The target is an EthD domain-containing protein.

Target sequence: MIKVSVMYPNAQGVSFDHDYYKTTHMPLVKSKMGNALHHYTVDKGLAGGAGDAPAFVAMGHLLVDSVEAFQAAFGPHAKEIMADIPNYTNASPVIVISEVTVEKG

Starting nanobody, numbered sequentially along the chain: ELQLVESGGGLVQAGGSLTVSCAASGRDLSFYKTGWSRQAPGKERELVAVINLFEQTKYADTVKGRFTISRDNAKNTLYLQMNSLKPEDTAMYYCAADSRLTLEFDYWGQGTQVTVSG

Predicted complex (target, then binder):
Amino acid sequence: MIKVSVMYPNAQGVSFDHDYYKTTHMPLVKSKMGNALHHYTVDKGLAGGAGDAPAFVAMGHLLVDSVEAFQAAFGPHAKEIMADIPNYTNASPVIVISEVTVEKG
Amino acid sequence: ELQLVESGGGLVQAGGSLTVSCAASGRDLSFYKTGWSRQAPGKERELVAVINLFEQTKYADTVKGRFTISRDNAKNTLYLQMNSLKPEDTAMYYCAADSRLTLEFDYWGQGTQVTVSG
């Protein structure tokens, strides 16, 4: 299982529409990826670990079986999905692809 | 197997424009971080432009504003549009792909020569 983390830096001059992100953009992502997207979270940055401002204003985390499954589901829609970003933010996302080595509930 | 074949190189006058193409076969190019590098005689290979899985692009400072990377998924082809060409852009241009989501390209084409006359 892999996780794709899409993280929007918190910086001076950044605007972020959290309602659009959670109600429009992320449902668009789910609709395009279908069943390949097992689970996702939509995160709003609260604070940094030292009580300072959070490094990221928002994050989306996508759980998919494999890199190949992600590429097959996301790749055909990548241009449309990424073109929607200016509708909710002027930030450029930082994207990390990780292997989920442990998941405990 | 992913195979990459460049074309479209040639001789162009300074200030001119040229598009080089990279036809991919064997696998879908949209599944890769892809890009262009160039090498002039006696110089090290220089990264020119990349486009990743998320359609995000990055350019070398020496080409920003003049060069545009794009990918046509239907044609399985990567492009580099080069405008306002300078003699310093003369090089062999290589198409490349990173199949392992690493920091290094692991598939390379044979290259196409671009020569800019002053």

All structures and outcomes here are computed, and none has been confirmed by experiment.

Round 1. Is the nanobody with L53→Q and Q56→W best classed as affinity-enhancing, affinity-reducing or neutral?

Prediction: Affinity-reducing. In the starting binder's CDR2, L53 rests against target Q71, and Q56 hydrogen-bonds to the backbone of target P93. The variant has no reliable modelled placement, and either swap could be responsible. The starting design remains the running best.

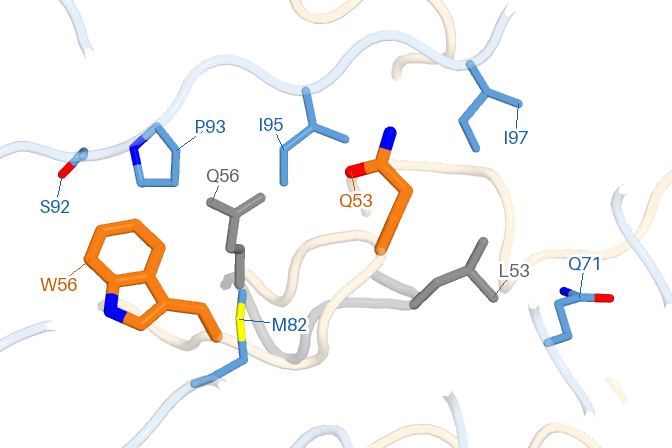
L53→Q and Q56→W near target Q71, M82 and P93, with old side chains gray, new ones orange and target residues blue. Throughout, dashed lines are the polar contacts of just the one model drawn; the discussion ignores those that don't recur across predictions.

Round 2. Do F31→Q and T34→M make a stronger or weaker binder than the running best?

Prediction: Stronger. In CDR1, Q31 keeps the backbone hydrogen bond to target Q71 and the packing against Q71 and A72. Binder position 34 has no steady contact either way. Elsewhere, binder E55 gains a salt bridge to target K79, which may explain the improvement. Both swaps carry forward.

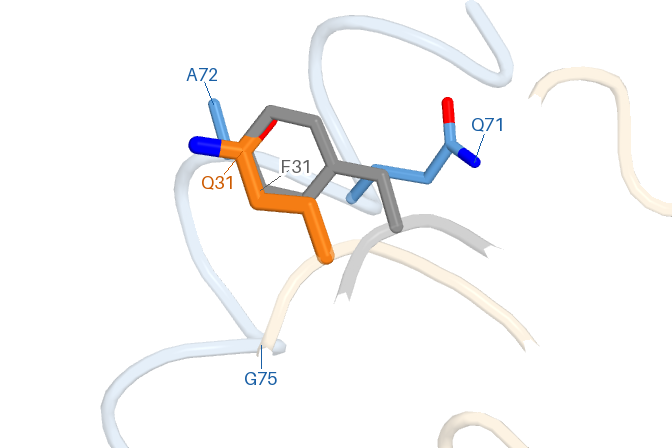
F31→Q beside target Q71, A72 and G75.

Round 3. How do Q31→L and L53→F affect affinity?

Prediction: Affinity decreases. Binder L31 holds on to target Q71 but loses A72, while F53 meets target F70 and Q71 as leucine did. The binder also loses E55's salt bridge and S99's backbone hydrogen bond to target Q71, suggesting that the swaps disturb neighbouring polar contacts.

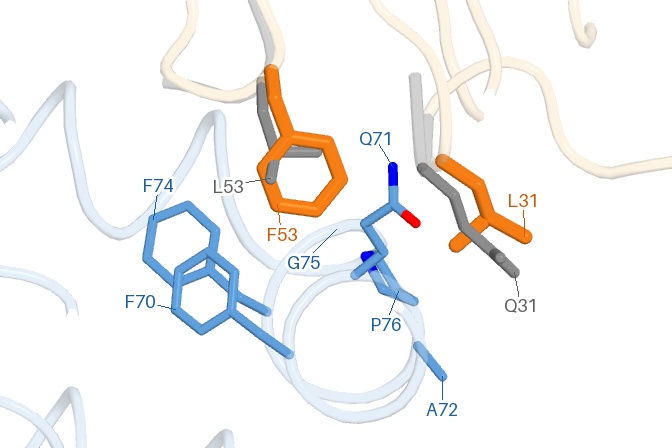
Q31→L and L53→F near target F70, Q71 and A72.

Round 4. Are L53→F and S99→F likely to make the binder stickier?

Prediction: No, likely less sticky. Binder F53 loses target F70, while F99 in CDR3 retains the backbone bond to target Q71. Binder L101 gains contact with target I97, but E55's salt bridge disappears again. The added rings may be too bulky for the existing fit.

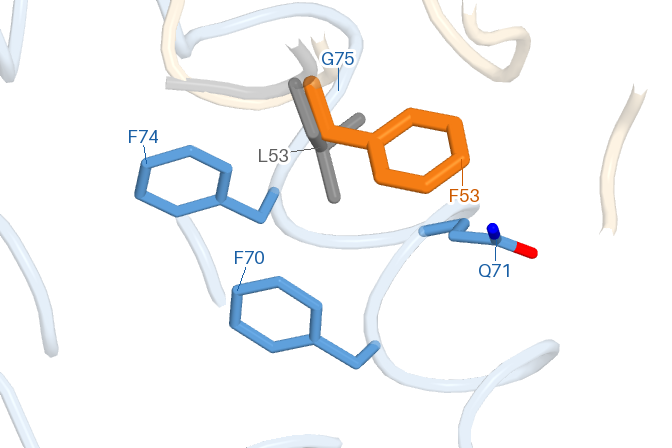
L53→F beside target F70, Q71 and F74.

Round 5. Is the pair L103→G and E104→R affinity-enhancing, affinity-reducing or neutral?

Prediction: Affinity-enhancing. Neither CDR3 position contacts the target steadily, before or after, so contacts do not explain the gain. Glycine's flexibility or the reversed charge might act indirectly on the loop. Both swaps join the running best.

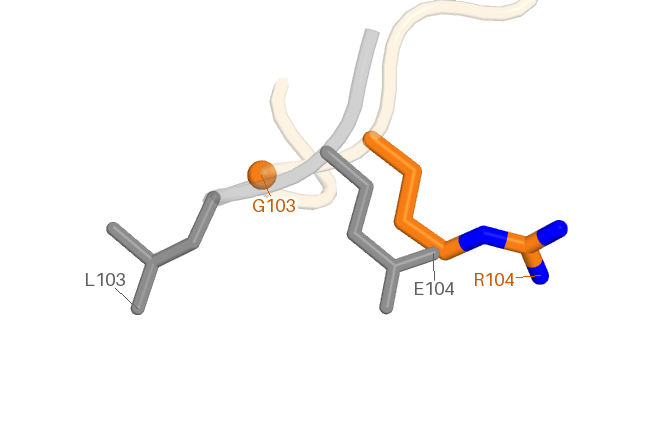
L103→G and E104→R, with no target residue close enough to draw.

Round 6. Is the variant with S30→A and F54→I a stronger or weaker binder than the running best?

Prediction: Much weaker. Binder S30 only grazes target G75 and P76, but F54 in CDR2 nestles among target V4, F70, F74, M82, I95 and I97. The variant cannot be placed with confidence. Isoleucine is hydrophobic too, but may be too small to cover this nonpolar patch.

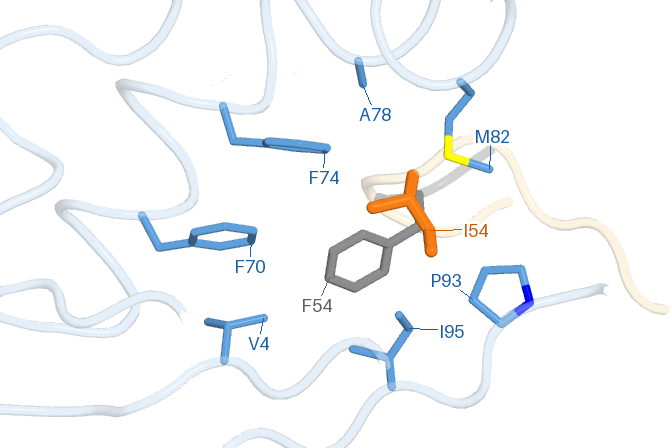
F54→I among target V4, F70, F74, M82 and I95.

Round 7. What do Q31→R and F54→I do to affinity?

Prediction: Affinity decreases sharply. Binder Q31, which lay against target Q71 and A72, becomes longer and charged, and no dependable bound arrangement emerges. Sharing F54→I with the previous round casts suspicion on the lost ring, although neither round isolates it.

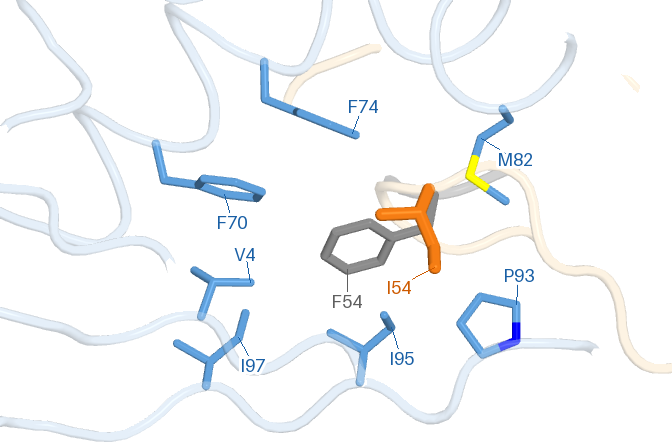
F54→I near target F70, F74, I95 and I97.

Round 8. Are F54→L and E55→Y likely to make the binder stickier?

Prediction: No, likely far less sticky. Binder L54 reaches target F74, M82 and I95 but misses V4, F70 and I97. Binder Y55 still lies against target A78 and K79 but lacks the charge for a salt bridge. Binder L53 also loses target F70, and framework R71 loses its backbone hydrogen bond to target K79. Thinner packing and lost charge pairing may both contribute.

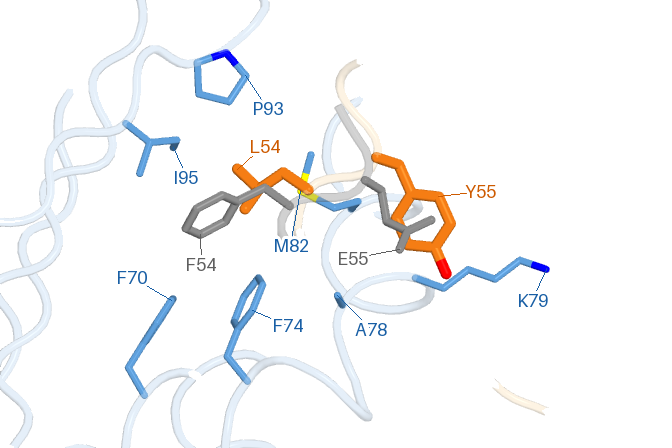
F54→L and E55→Y near target F74, A78, K79 and M82.

Round 9. Do Q31→F and L53→F enhance affinity, reduce it or leave it unchanged?

Prediction: They greatly reduce it. In the running best, Q31 touches target Q71 and A72, and L53 sits against target F70, Q71 and F74. The variant has no trustworthy placement. Since the starting binder accommodated F31, the trouble may lie with F53 or with the two rings together.

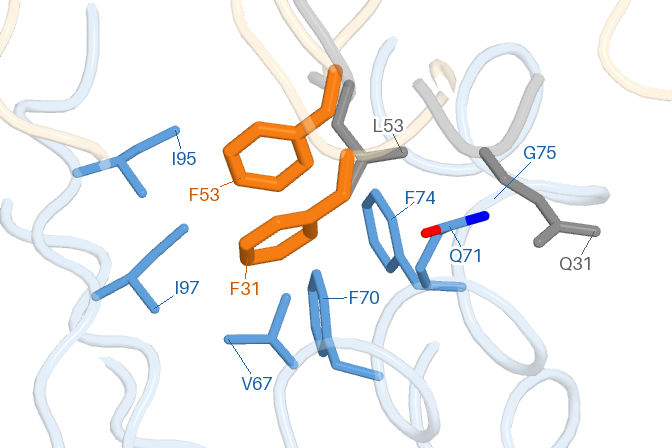
Q31→F and L53→F near target F70, Q71 and F74.

Round 10. Do S30→P and F54→E give a stronger or weaker binder?

Prediction: Much weaker. The variant finds no convincing position on the target. Glutamate would bring a charge into the hydrophobic patch that binder F54 covers, which is usually costly. Proline may also constrain CDR1 where it skims target G75 and P76.

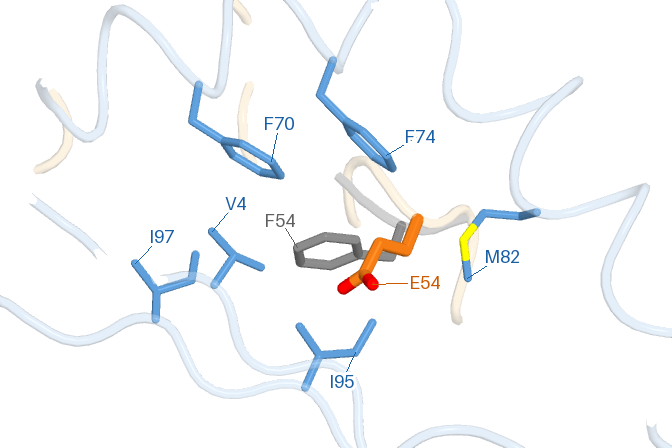
F54→E laid onto the earlier design's pose, near target F70, F74 and M82.

Round 11. How does affinity respond to F54→V and L101→I?

Prediction: It falls steeply. Binder L101 in CDR3 leans on target V67 and Q71, but the variant's contacts are too uncertain to read. Valine probably cannot span the patch under binder F54, and isoleucine's different branching may alter the CDR3 fit.

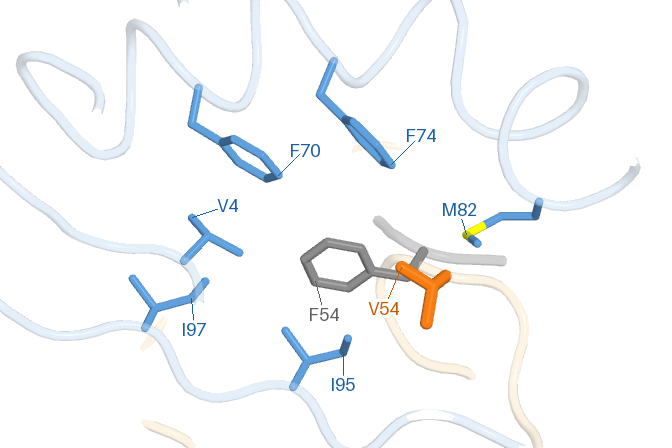
F54→V among target V4, F70, F74 and I97.

Round 12. Should E55→Q and L101→N make the binder stickier?

Prediction: No, likely far less sticky. Glutamine removes the charge that pairs with target K79, and asparagine puts a polar group where leucine met target V67. Either could be costly, but no reliable complex is predicted to help separate them.

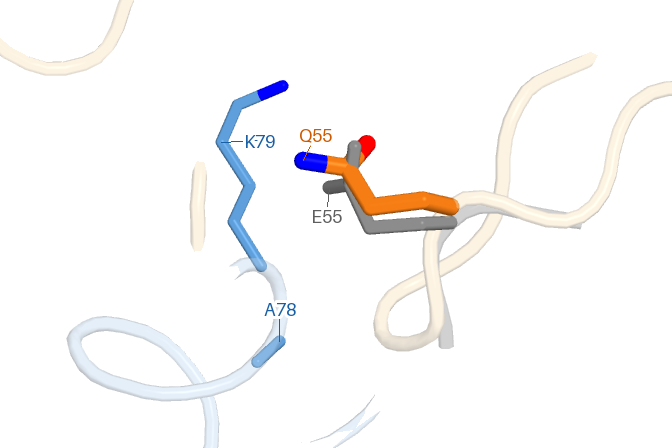
E55→Q laid onto the earlier design's pose, beside target A78 and K79.

Round 13. Is the pair K33→G and R100→K affinity-enhancing, affinity-reducing or neutral?

Prediction: Affinity-enhancing. Position 33 in CDR1 has no steady target contact in either form. In CDR3, K100 keeps the positive charge and brushes target V67 and Q71 just as arginine did. The contacts leave the gain unexplained. Both swaps carry forward.

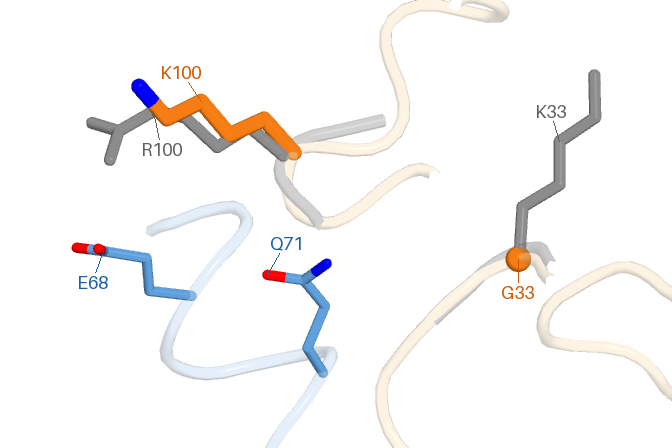
K33→G and R100→K with target E68 and Q71.

Round 14. With S30→F and Q31→S, is the binder stronger or weaker than the running best?

Prediction: Weaker. Binder F30 makes fuller contact with target G75 and P76. Binder S31 adds a hydrogen bond to the backbone of target Q71 but gives up A72. Meanwhile, binder L53 loses target Q71, and binder E55 loses target A78. The new CDR1 contacts may come at the expense of CDR2's fit.

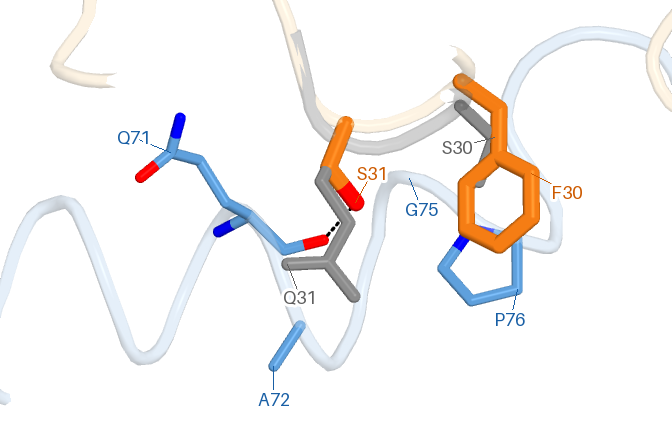
S30→F and Q31→S beside target Q71, A72, G75 and P76.

Round 15. What effect do F54→D and L101→R have on affinity?

Prediction: Affinity decreases greatly. Both swaps put charges where hydrophobic side chains met the target, one around F70 and F74, the other at V67. No credible placement results, consistent with these surfaces preferring nonpolar partners.

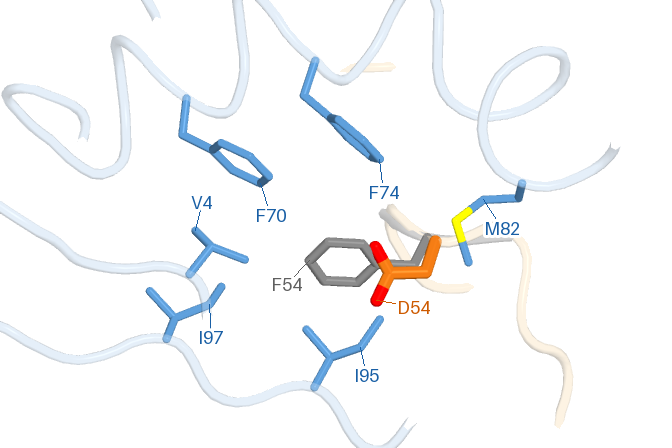
F54→D laid onto the earlier design's pose, near target F70, F74 and I95.

Round 16. Are D98→S and K100→G likely to make the binder stickier?

Prediction: No, likely much less sticky. Binder position 98 has no steady contact either way, G100 loses the light touch on target V67 and Q71, and binder L101 gains target I97. These small changes hardly explain the drop, so the replaced residues may help shape CDR3.

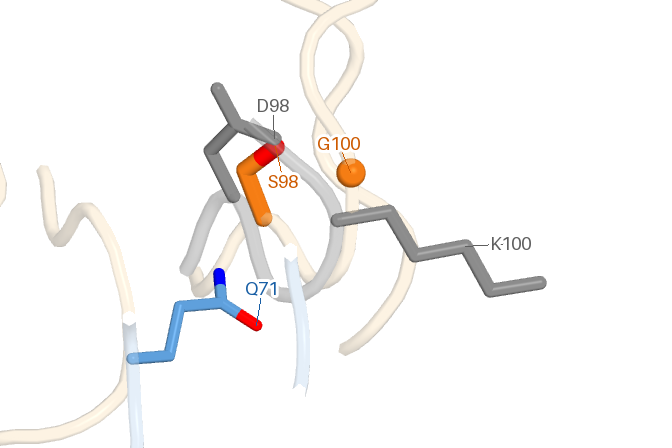
D98→S and K100→G near target Q71.

The overall best comes from round 13. It carries F31→Q, K33→G, T34→M, R100→K, L103→G and E104→R, has a confidently modelled interface, and is predicted to bind far better than the start.

Final sequence: ELQLVESGGGLVQAGGSLTVSCAASGRDLSQYGMGWSRQAPGKERELVAVINLFEQTKYADTVKGRFTISRDNAKNTLYLQMNSLKPEDTAMYYCAADSKLTGRFDYWGQGTQVTVSG

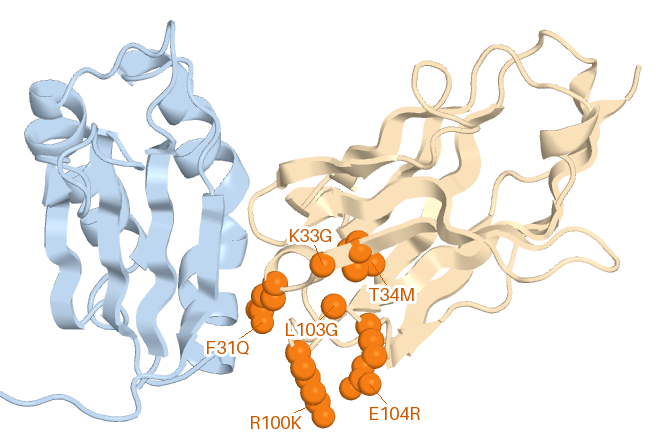
The final complex, with the target pale blue, the binder pale orange and side chains that differ from the start as orange spheres.

The predictions favor an interface centred on CDR2, though every swap comes paired, so individual roles are inferred. Binder F54 supplies an aromatic ring for the target's hydrophobic patch, L53 a medium-sized nonpolar neighbour, and E55 a negative charge for target K79. Around them, binder Q31 meets target Q71 and A72, and L101 offers a nonpolar side chain to target V67. Hydrogen bonds involving backbone link binder Q56, R71 and S99 to target P93, K79 and Q71, respectively.

The predictions argue against smaller or charged residues at binder position 54, phenylalanine at 53, a neutral residue at 55, polar residues at 101, and stripping the charges from 98 and 100 together. They favor keeping the CDR2 core intact and exploring positions at or beyond the edge of the interface.